Q: The target is the TATA-box-binding protein-like protein from Cottioidei, or possibly one domain of it: MEDSVLERYFQKNSSRAEPEEAFMDLLPDELLTLCKDNSQNVSAEFPAQPETPVTPVTFVTPETRDRQQPDIVFQIHNVVSTIKLGCSLDLLHIGRRARNTEYRPKVFQALTMRIRKPPTTAQFYKSGSMVCLGAKSEEQSRVAAWRFFRIMQKLGLPVRFLDFKIQNIVASCETFPVRLEQLARYQPCSYQPELFKGLHLRVVPSATVTMFSSGKMVVSGAKSLDAVRRALGTMCSIVRRFGR

The starting minibinder is: SDEEVEKIKKQLKVKFEKLEKKKEEADPDQAALYQNLIDALKKLINDPSALEEVIEVENMIISSIITKGQSEKIVELQMLVNQIKVLIEELNQ

This is the structural model for those sequences.
Amino acid sequence: MEDSVLERYFQKNSSRAEPEEAFMDLLPDELLTLCKDNSQNVSAEFPAQPETPVTPVTFVTPETRDRQQPDIVFQIHNVVSTIKLGCSLDLLHIGRRARNTEYRPKVFQALTMRIRKPPTTAQFYKSGSMVCLGAKSEEQSRVAAWRFFRIMQKLGLPVRFLDFKIQNIVASCETFPVRLEQLARYQPCSYQPELFKGLHLRVVPSATVTMFSSGKMVVSGAKSLDAVRRALGTMCSIVRRFGR
Amino acid sequence: SDEEVEKIKKQLKVKFEKLEKKKEEADPDQAALYQNLIDALKKLINDPSALEEVIEVENMIISSIITKGQSEKIVELQMLVNQIKVLIEELNQ
């Protein structure tokens, strides 16, 4: 039952950011001290624009096999992932034995646990589903999920590490000031500056980019770093003509 | 069951109170976004088509949080909204 609800939730919302909050008021104080300002700058895996000795010209780019993006530096703010532990969990029992947990079933059905290395939060469901939040990279999310799994295993539970999935990446980068009003005339987008100063555009599957006139861009709902890179690269290509 | 429905409603009330607190602590433009989120989540209780509005407003809040250098608030917001959505889905089963 709970697995079905979680799967529908993540499947239905996989193309959009699905933030979770509120754990602060329901959790032990040590869970509230998780620092999320891990300024992890992630550059593209490609080298910076290779110094192309033949392209002093800014009018026409040479035909390159490198259809790659410029060297975009972005910051990952959150990676949400899930695993299945493969067995039912007695959350009350776990909550009494494990450190850094909170389980208040009158308030919410999942047990929350935090670890410090990497600094992350897990929500455990009776079904054996686990949601991992707060990681600053895909690998950090996987390591965190593995460590949460190992904690359950050390408690004597017959758990397995199954179906690890990245569900959502939130990232940002800085570009250059952009004329959003002009951009909105030439692109199908959501832009209502009287209500919100950001312009929303879905540039890749499952990911939305929010663009601000200052040049800041935010990606939400991406399921991989490649999707983040494609979303930012596509948006940069789109906005280049509308620079201030 | 009726007893489970009442339990879920009490849990939802607590979660909405947490959102109201976040609204009260936010600056005025973020507070307006939080109010829109609260309204959209309340609509979602009886109208599944409100889910798109919830997603859009949540993305606006996340983006605002990032532009103000408050990125530590993102995980808490995403967790709370997810918890409310889960409770709404259980209420409607």

A: All structures and binding outcomes here are computational predictions, and none comes from an assay.

Q: Do glutamate in place of the binder's Lys18 and phenylalanine in place of Gln83 leave affinity intact?

A: No, predicted affinity drops. Lys18, in helix 1, has no steady target contact, while Gln83, in helix 4, rests against the target's loop residue Phe108. A rigid ring might crowd that spot, but the variant cannot be placed reliably, so neither swap can be singled out. The starting design remains the template.

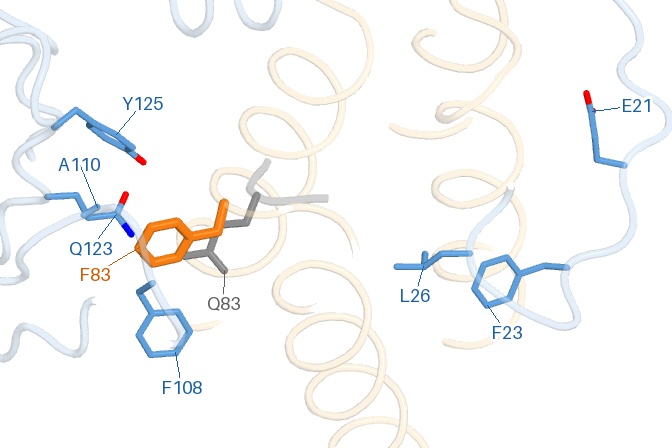
Phenylalanine in place of Gln83 near target Phe108, Gln123 and Tyr125, with the old side chain gray, the new one orange and target residues blue. Each close-up shows one of several predicted models, with close polar atoms joined by dashes; the description keeps to bonds found in a majority of the models.

Q: Is binding diminished with phenylalanine in place of Leu19 and alanine in place of Leu33?

A: Yes, it is predicted to weaken. Leu33, in helix 2, touches the target's loop residue Phe196, and alanine may be too short to do so. Leu19 has no lasting target contact, though extra bulk there could disturb the binder's fold. No dependable pose emerges to settle it.

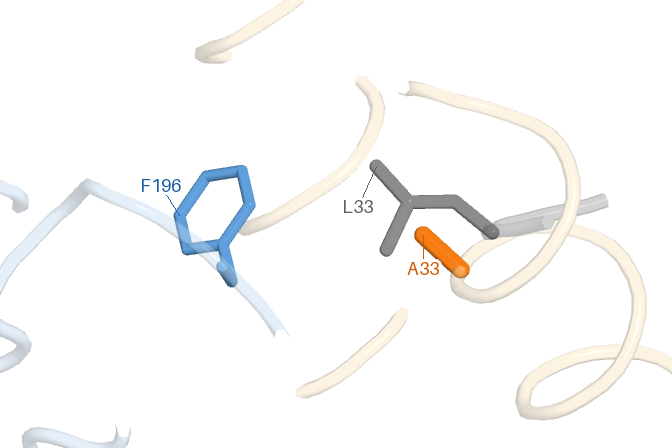
Alanine in place of Leu33, beside target Phe196.

Q: Will the target be bound less tightly with valine in place of Ile74 and serine in place of Gln93?

A: No, about equally tightly in the model. Ile74, in helix 4, leans on the target's His77, whereas the shorter valine only grazes target Asn78 as the pose shifts. At the binder's tail, serine gives up faint contacts with target Met1 and Val5. These losses seem tolerable, but the template stays as it is.

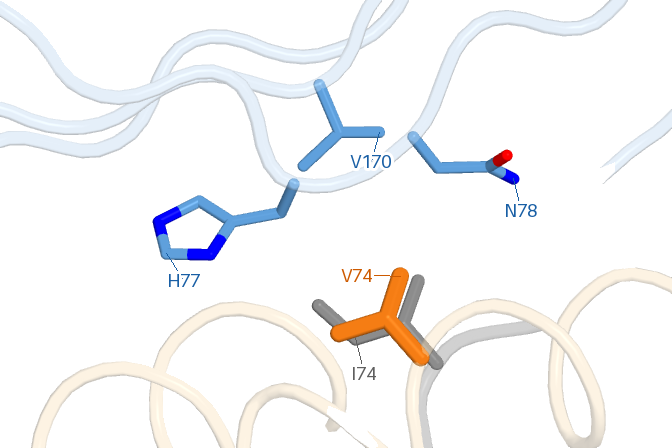
Valine in place of Ile74, with target His77, Asn78 and Val170.

Q: Would glutamate in place of Gln11 and serine in place of Val86 give a firmer hold?

A: No, a looser one is predicted, with no trustworthy pose. Both original residues meet one target loop. Gln11 hydrogen-bonds to the backbone of its Pro105 and lies against Lys106 and Val107, while Val86 touches Phe108. Glutamate lacks glutamine's hydrogen-bond donor and serine offers little nonpolar surface, so either could be responsible.

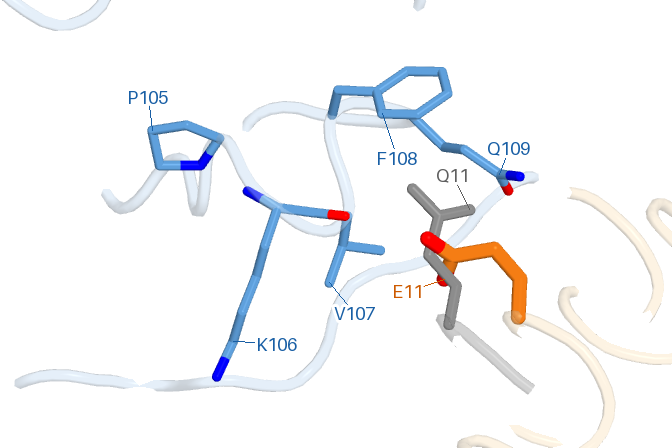
Glutamate in place of Gln11, beside the target loop from Pro105 to Gln109.

Q: Does glutamate in place of Asn59 leave affinity intact?

A: Predicted affinity actually increases. Asn59, in helix 3, rests on the target's Ser220. In a shifted pose, glutamate keeps that contact and also meets target Thr208, forming a hydrogen bond with it. The longer side chain probably brings a good acceptor within reach of that strand's hydroxyl group. This design becomes the template.

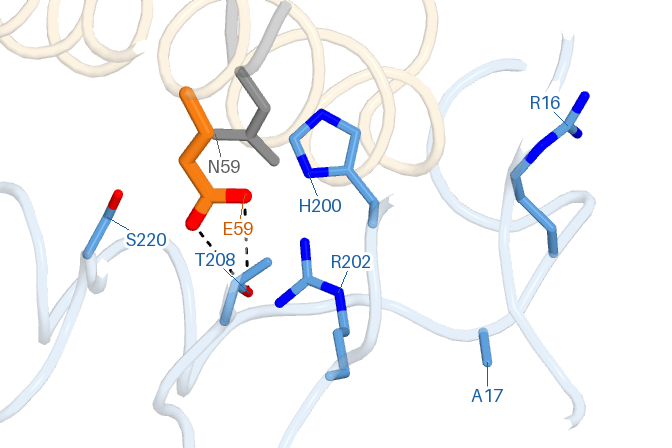
Glutamate in place of Asn59, with target Arg202, Thr208 and Ser220.

Q: Is binding diminished with lysine in place of Leu51?

A: Yes, according to the prediction. Neither side chain holds a steady target contact from this helix 3 position. The pose shifts and the binder's Thr67 even gains a contact with target Lys216, so the contacts don't explain the decline. Perhaps a charge suits the local packing less well than leucine does.

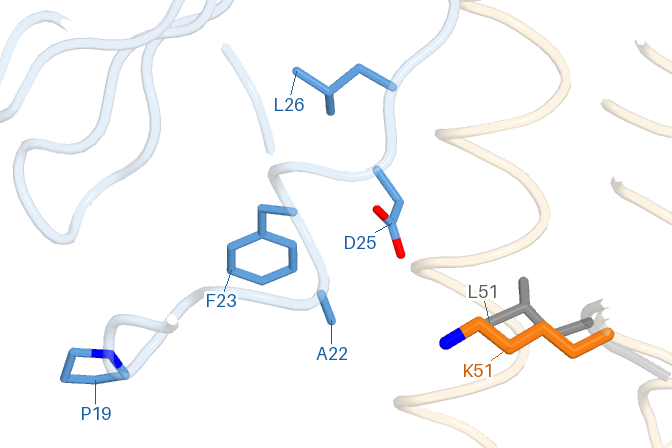
Lysine in place of Leu51, near target Ala22, Phe23 and Leu26.

Q: Will the target be bound less tightly with leucine in place of Lys7 and glutamate in place of Pro48?

A: Yes, less tightly in the model. Lys7 only brushes the target's Pro105, while leucine settles against target Lys106. Pro48 has no regular target partner, and glutamate just reaches target Arg8. Elsewhere, the binder's Ser71 loses its hydrogen bond to target His77, which may outweigh these gains at the edges.

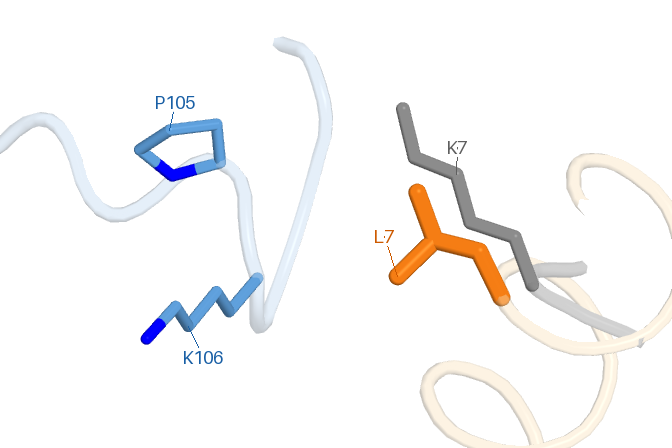
Leucine in place of Lys7, with target Pro105 and Lys106.

Q: Would isoleucine in place of Val75 and arginine in place of Gln83 give a firmer hold?

A: No, the predicted hold is far weaker, and the binder's position is uncertain. In the template, Val75 sits against the target's Gly134 and Gln83 against target Phe108. Both swaps enlarge helix 4 side chains that already touch the target, so crowding is plausible, as is a poorly accommodated charge on arginine.

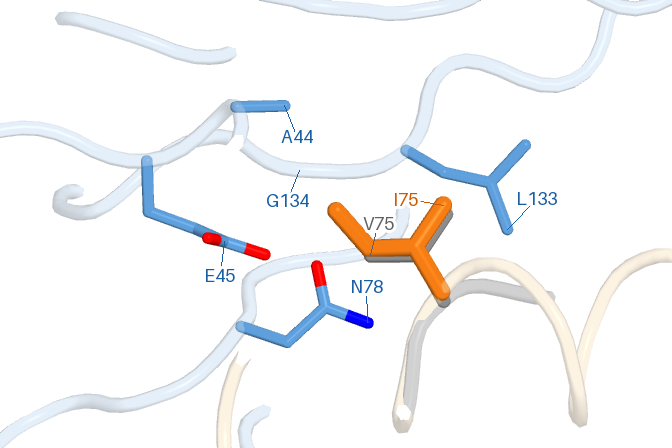
Isoleucine in place of Val75, with target Asn78, Leu133 and Gly134.

Q: Do phenylalanine in place of Ile65 and leucine in place of Asn82 leave affinity intact?

A: Predicted affinity actually rises. Asn82 hardly touches the target's Tyr125, whereas leucine nestles against target Val131, a nonpolar strand residue that should suit it better than an amide. Position 65 makes no steady target contact either way. Leucine is the likelier contributor, though the swaps come together, and both enter the template.

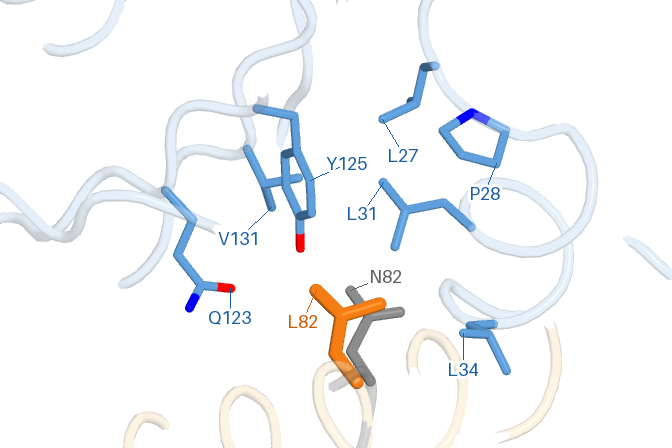
Leucine in place of Asn82, with target Gln123, Tyr125 and Val131.

Q: Is binding diminished with methionine in place of Glu52 and arginine in place of Glu56?

A: No, it is predicted to be enhanced. Glu52 gives up a salt bridge with the target's Arg202, and methionine lies against target Phe23 instead. Position 56 trades glancing contacts with target His200 and Arg202 for one with Ser190, and the binder's Lys15 leaves target Val107. Covering an aromatic ring may be worth more than that salt bridge, though arginine could contribute too. Both swaps join the template.

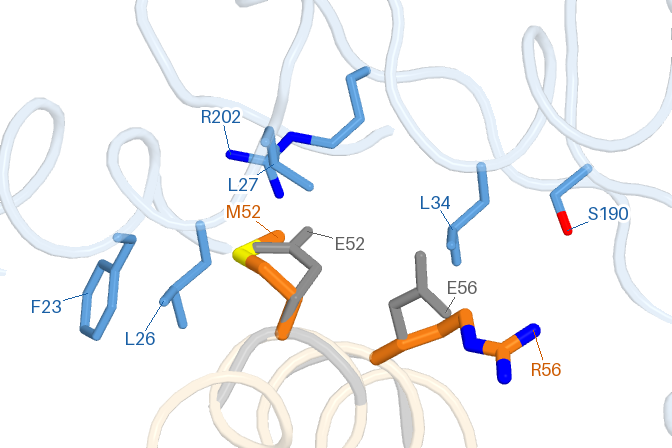
Methionine in place of Glu52 and arginine in place of Glu56, with target Phe23, Ser190 and Arg202, and the old binder laid onto the new pose.

Q: Will the target be bound less tightly with tryptophan in place of Met60 and tyrosine in place of Gln83?

A: Yes, far less tightly in the model. Met60 fits against the target's Phe196 and His200, and Gln83 against its Phe108 and Gln123. The variant docks differently, with tryptophan over at target Arg104, Val107 and Phe108, and tyrosine without a stable partner. The original arrangement may lack room for one or both rings.

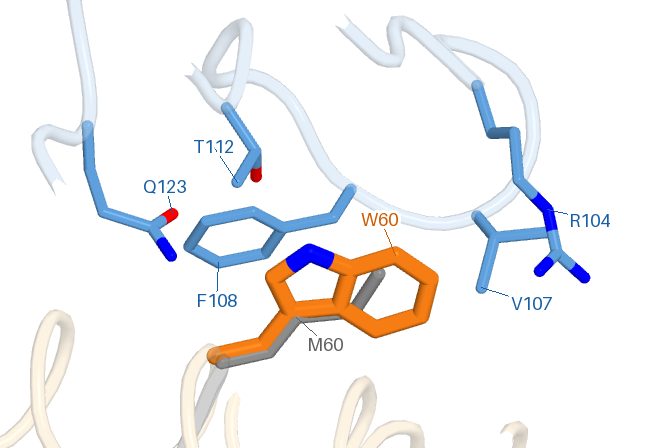
Tryptophan in place of Met60, with target Arg104, Val107 and Phe108, and the old binder laid onto the new pose.

Q: Would proline in place of Met52 and methionine in place of Val86 give a firmer hold?

A: No, a weaker one is expected. Proline loses the contact with target Phe23 and, lacking a backbone NH, may strain helix 3. Methionine at 86 reaches target Leu6 and Tyr125 instead of Phe108. The binder's Lys15 regains target Val107, but that apparently cannot offset the changes.

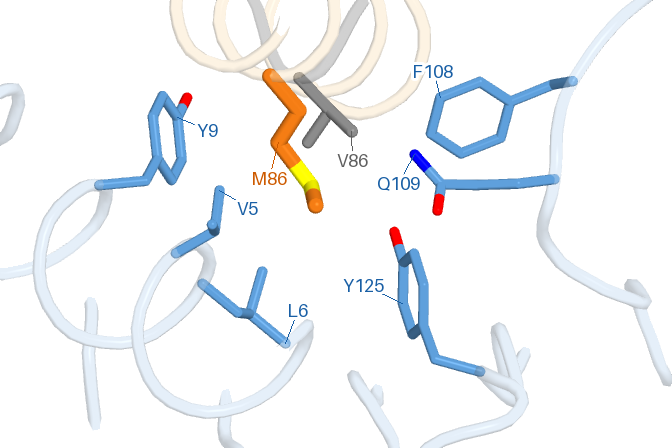
Methionine in place of Val86, with target Leu6, Phe108 and Tyr125.

Q: Do phenylalanine in place of Leu82 and alanine in place of Val86 leave affinity intact?

A: No, predicted affinity drops sharply, and no convincing pose is found. In the template, Leu82 touches the target's Tyr9 and Val131, and Val86, one helical turn along, touches its Phe108. Phenylalanine may overfill the first site while alanine underfills the second.

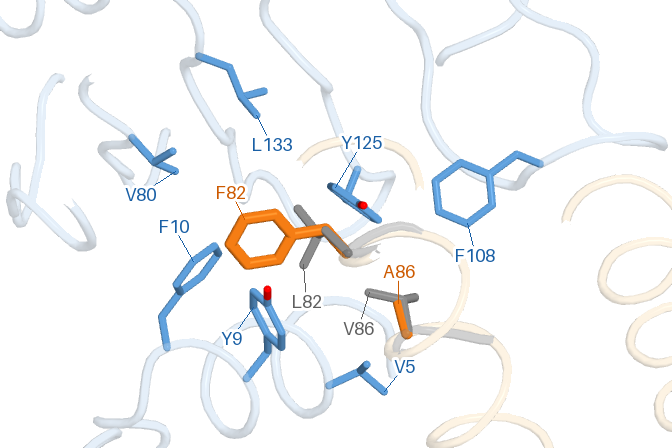
Phenylalanine in place of Leu82 and alanine in place of Val86, laid onto the earlier design's pose, with target Tyr9 and Phe108.

Q: Is binding diminished with glutamine in place of Met79 and phenylalanine in place of Leu82?

A: Yes, greatly, in the prediction. Met79 normally lies on the target's Gln123 and Leu133. Here the binder adopts another pose, where glutamine skims target His200, Thr208 and Thr210, and phenylalanine meets target Leu6 and Phe212 instead of Tyr9 and Val131. Losing methionine's nonpolar surface could matter. The ring at 82 is also suspect, having featured in two steep declines, though never alone.

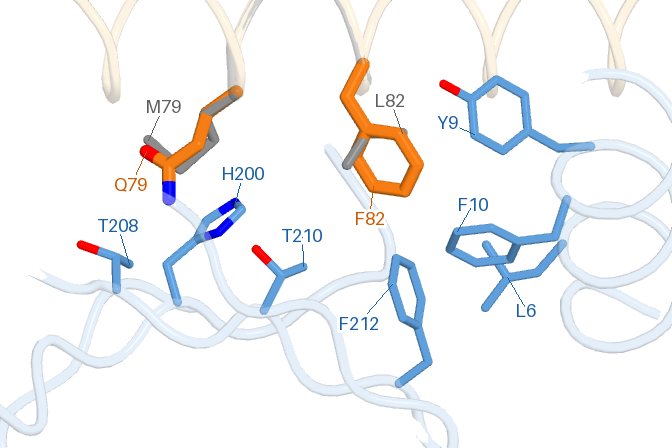
Glutamine in place of Met79 and phenylalanine in place of Leu82, with target Leu6, Thr208 and Phe212, and the old binder laid onto the new pose.

Q: Will the target be bound less tightly with asparagine in place of Glu59 and lysine in place of Met60?

A: Yes, looser binding is predicted. In the current template, Glu59 forms a salt bridge with the target's Arg202 besides contacting its Thr208 and Ser220. Asparagine is shorter and neutral, while lysine puts a charge where Met60 meets target Phe196 and His200. The pose shifts, and neither new residue keeps a steady contact.

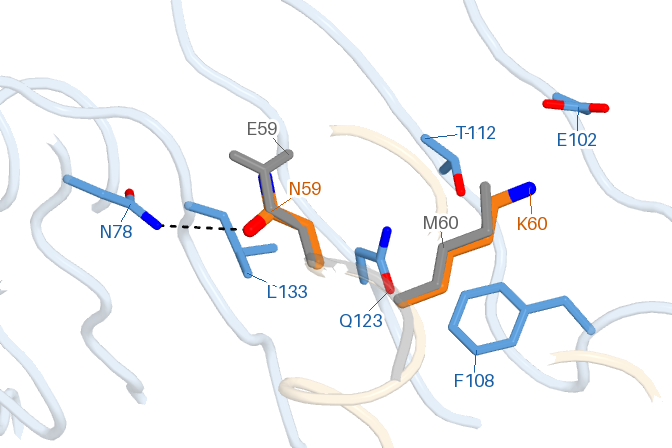
Asparagine in place of Glu59 and lysine in place of Met60, with target Phe108, Gln123 and Leu133, and the old binder laid onto the new pose.

Q: Would asparagine in place of both Glu59 and Leu82 give a firmer hold?

A: No, a much weaker one is computed. Asn59 keeps only target Ser220, losing the salt bridge and hydrogen bond. Asn82 leaves target Tyr9 and Val131 and merely brushes Phe23, Leu27 and Tyr125. In the shifted pose, the binder's Gln11 gains a hydrogen bond to the target's Lys106 backbone and Val75 reaches target Leu133, seemingly too little to compensate.

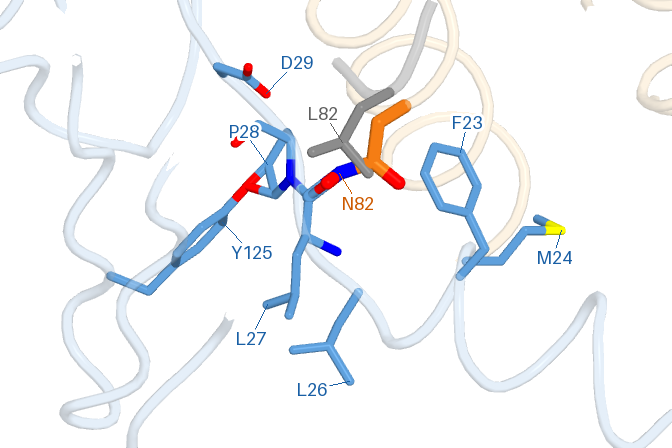
Asparagine in place of Leu82, with target Phe23, Leu27 and Tyr125.

Q: Do phenylalanine in place of Met60 and leucine in place of Ile66 leave affinity intact?

A: No, predicted affinity falls steeply. Met60's contacts with target Phe196 and His200 disappear, as do Ile66's with target His77, Lys216 and Val218, and neither replacement finds a steady partner. As the pose shifts, the binder's Glu59 also loses target Thr208, and Ser63 stops nestling against target Thr210. Both swaps stay nonpolar, so shape probably matters along helix 3.

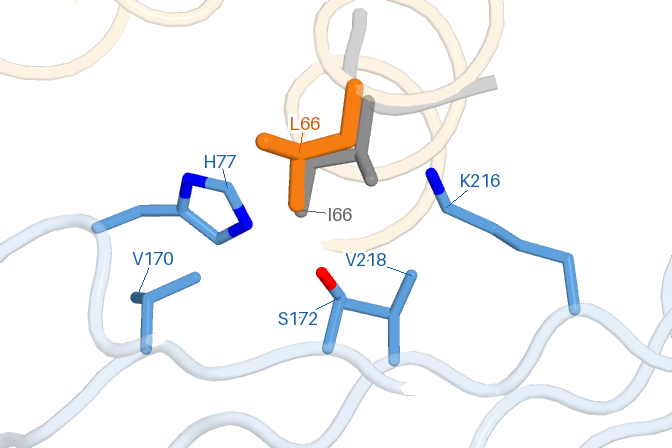
Leucine in place of Ile66, with target His77, Lys216 and Val218.

Q: Which design is best overall?

A: The template carrying Met52, Arg56, Glu59, Phe65 and Leu82 is predicted to bind far better than the start, with a confidently modelled interface. Its sequence is: SDEEVEKIKKQLKVKFEKLEKKKEEADPDQAALYQNLIDALKKLINDPSALMEVIRVEEMIISSFITKGQSEKIVELQMLVLQIKVLIEELNQ

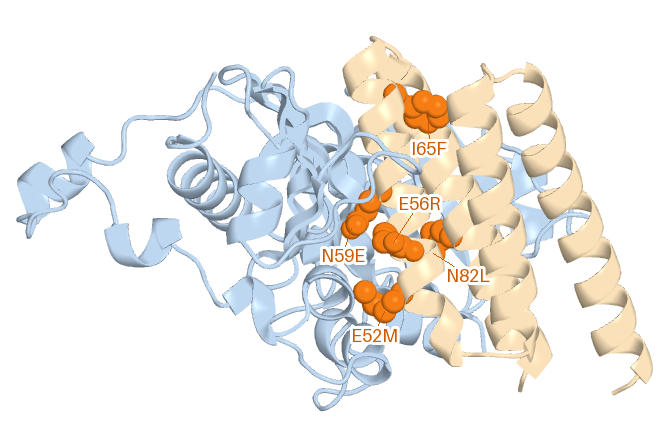
The whole final complex, with the target pale blue, the binder pale orange and side chains that differ from the start as orange spheres.

Q: What does this target want from a binder?

A: The predictions favor helices 3 and 4 lying against the target's strands and neighboring loops. On helix 3, they favor glutamate at 59 for target Thr208 and Arg202, the only gain traced to a single swap. Flexible Met60 meets target Phe196 and His200, small Ser63 hydrogen-bonds to target Thr210, and branched Ile66 rests on target Val218. Nonpolar residues at 51, 52 and 55 cover target Phe23.

On helix 4, they favor moderately sized nonpolar side chains: Val75 for target Gly134, Met79 for Leu133, Leu82 for Tyr9 and Val131, and Val86 and Leu87 for Phe108, alongside neutral Gln83. Polar Ser71, Gln78 and Glu90 supply hydrogen bonds to target His77, Asn78 and Gln109. From the other helices, Gln11 bonds to the target's Pro105 backbone and Leu33 touches its Phe196.

The predictions disfavor lysine at 51 and asparagine at 59. They also disfavor designs with aromatic rings at 60, 82 or 83, positive charges at 60 or 83, proline at 52, or a smaller or longer residue at 86, though those warnings all rest on paired swaps.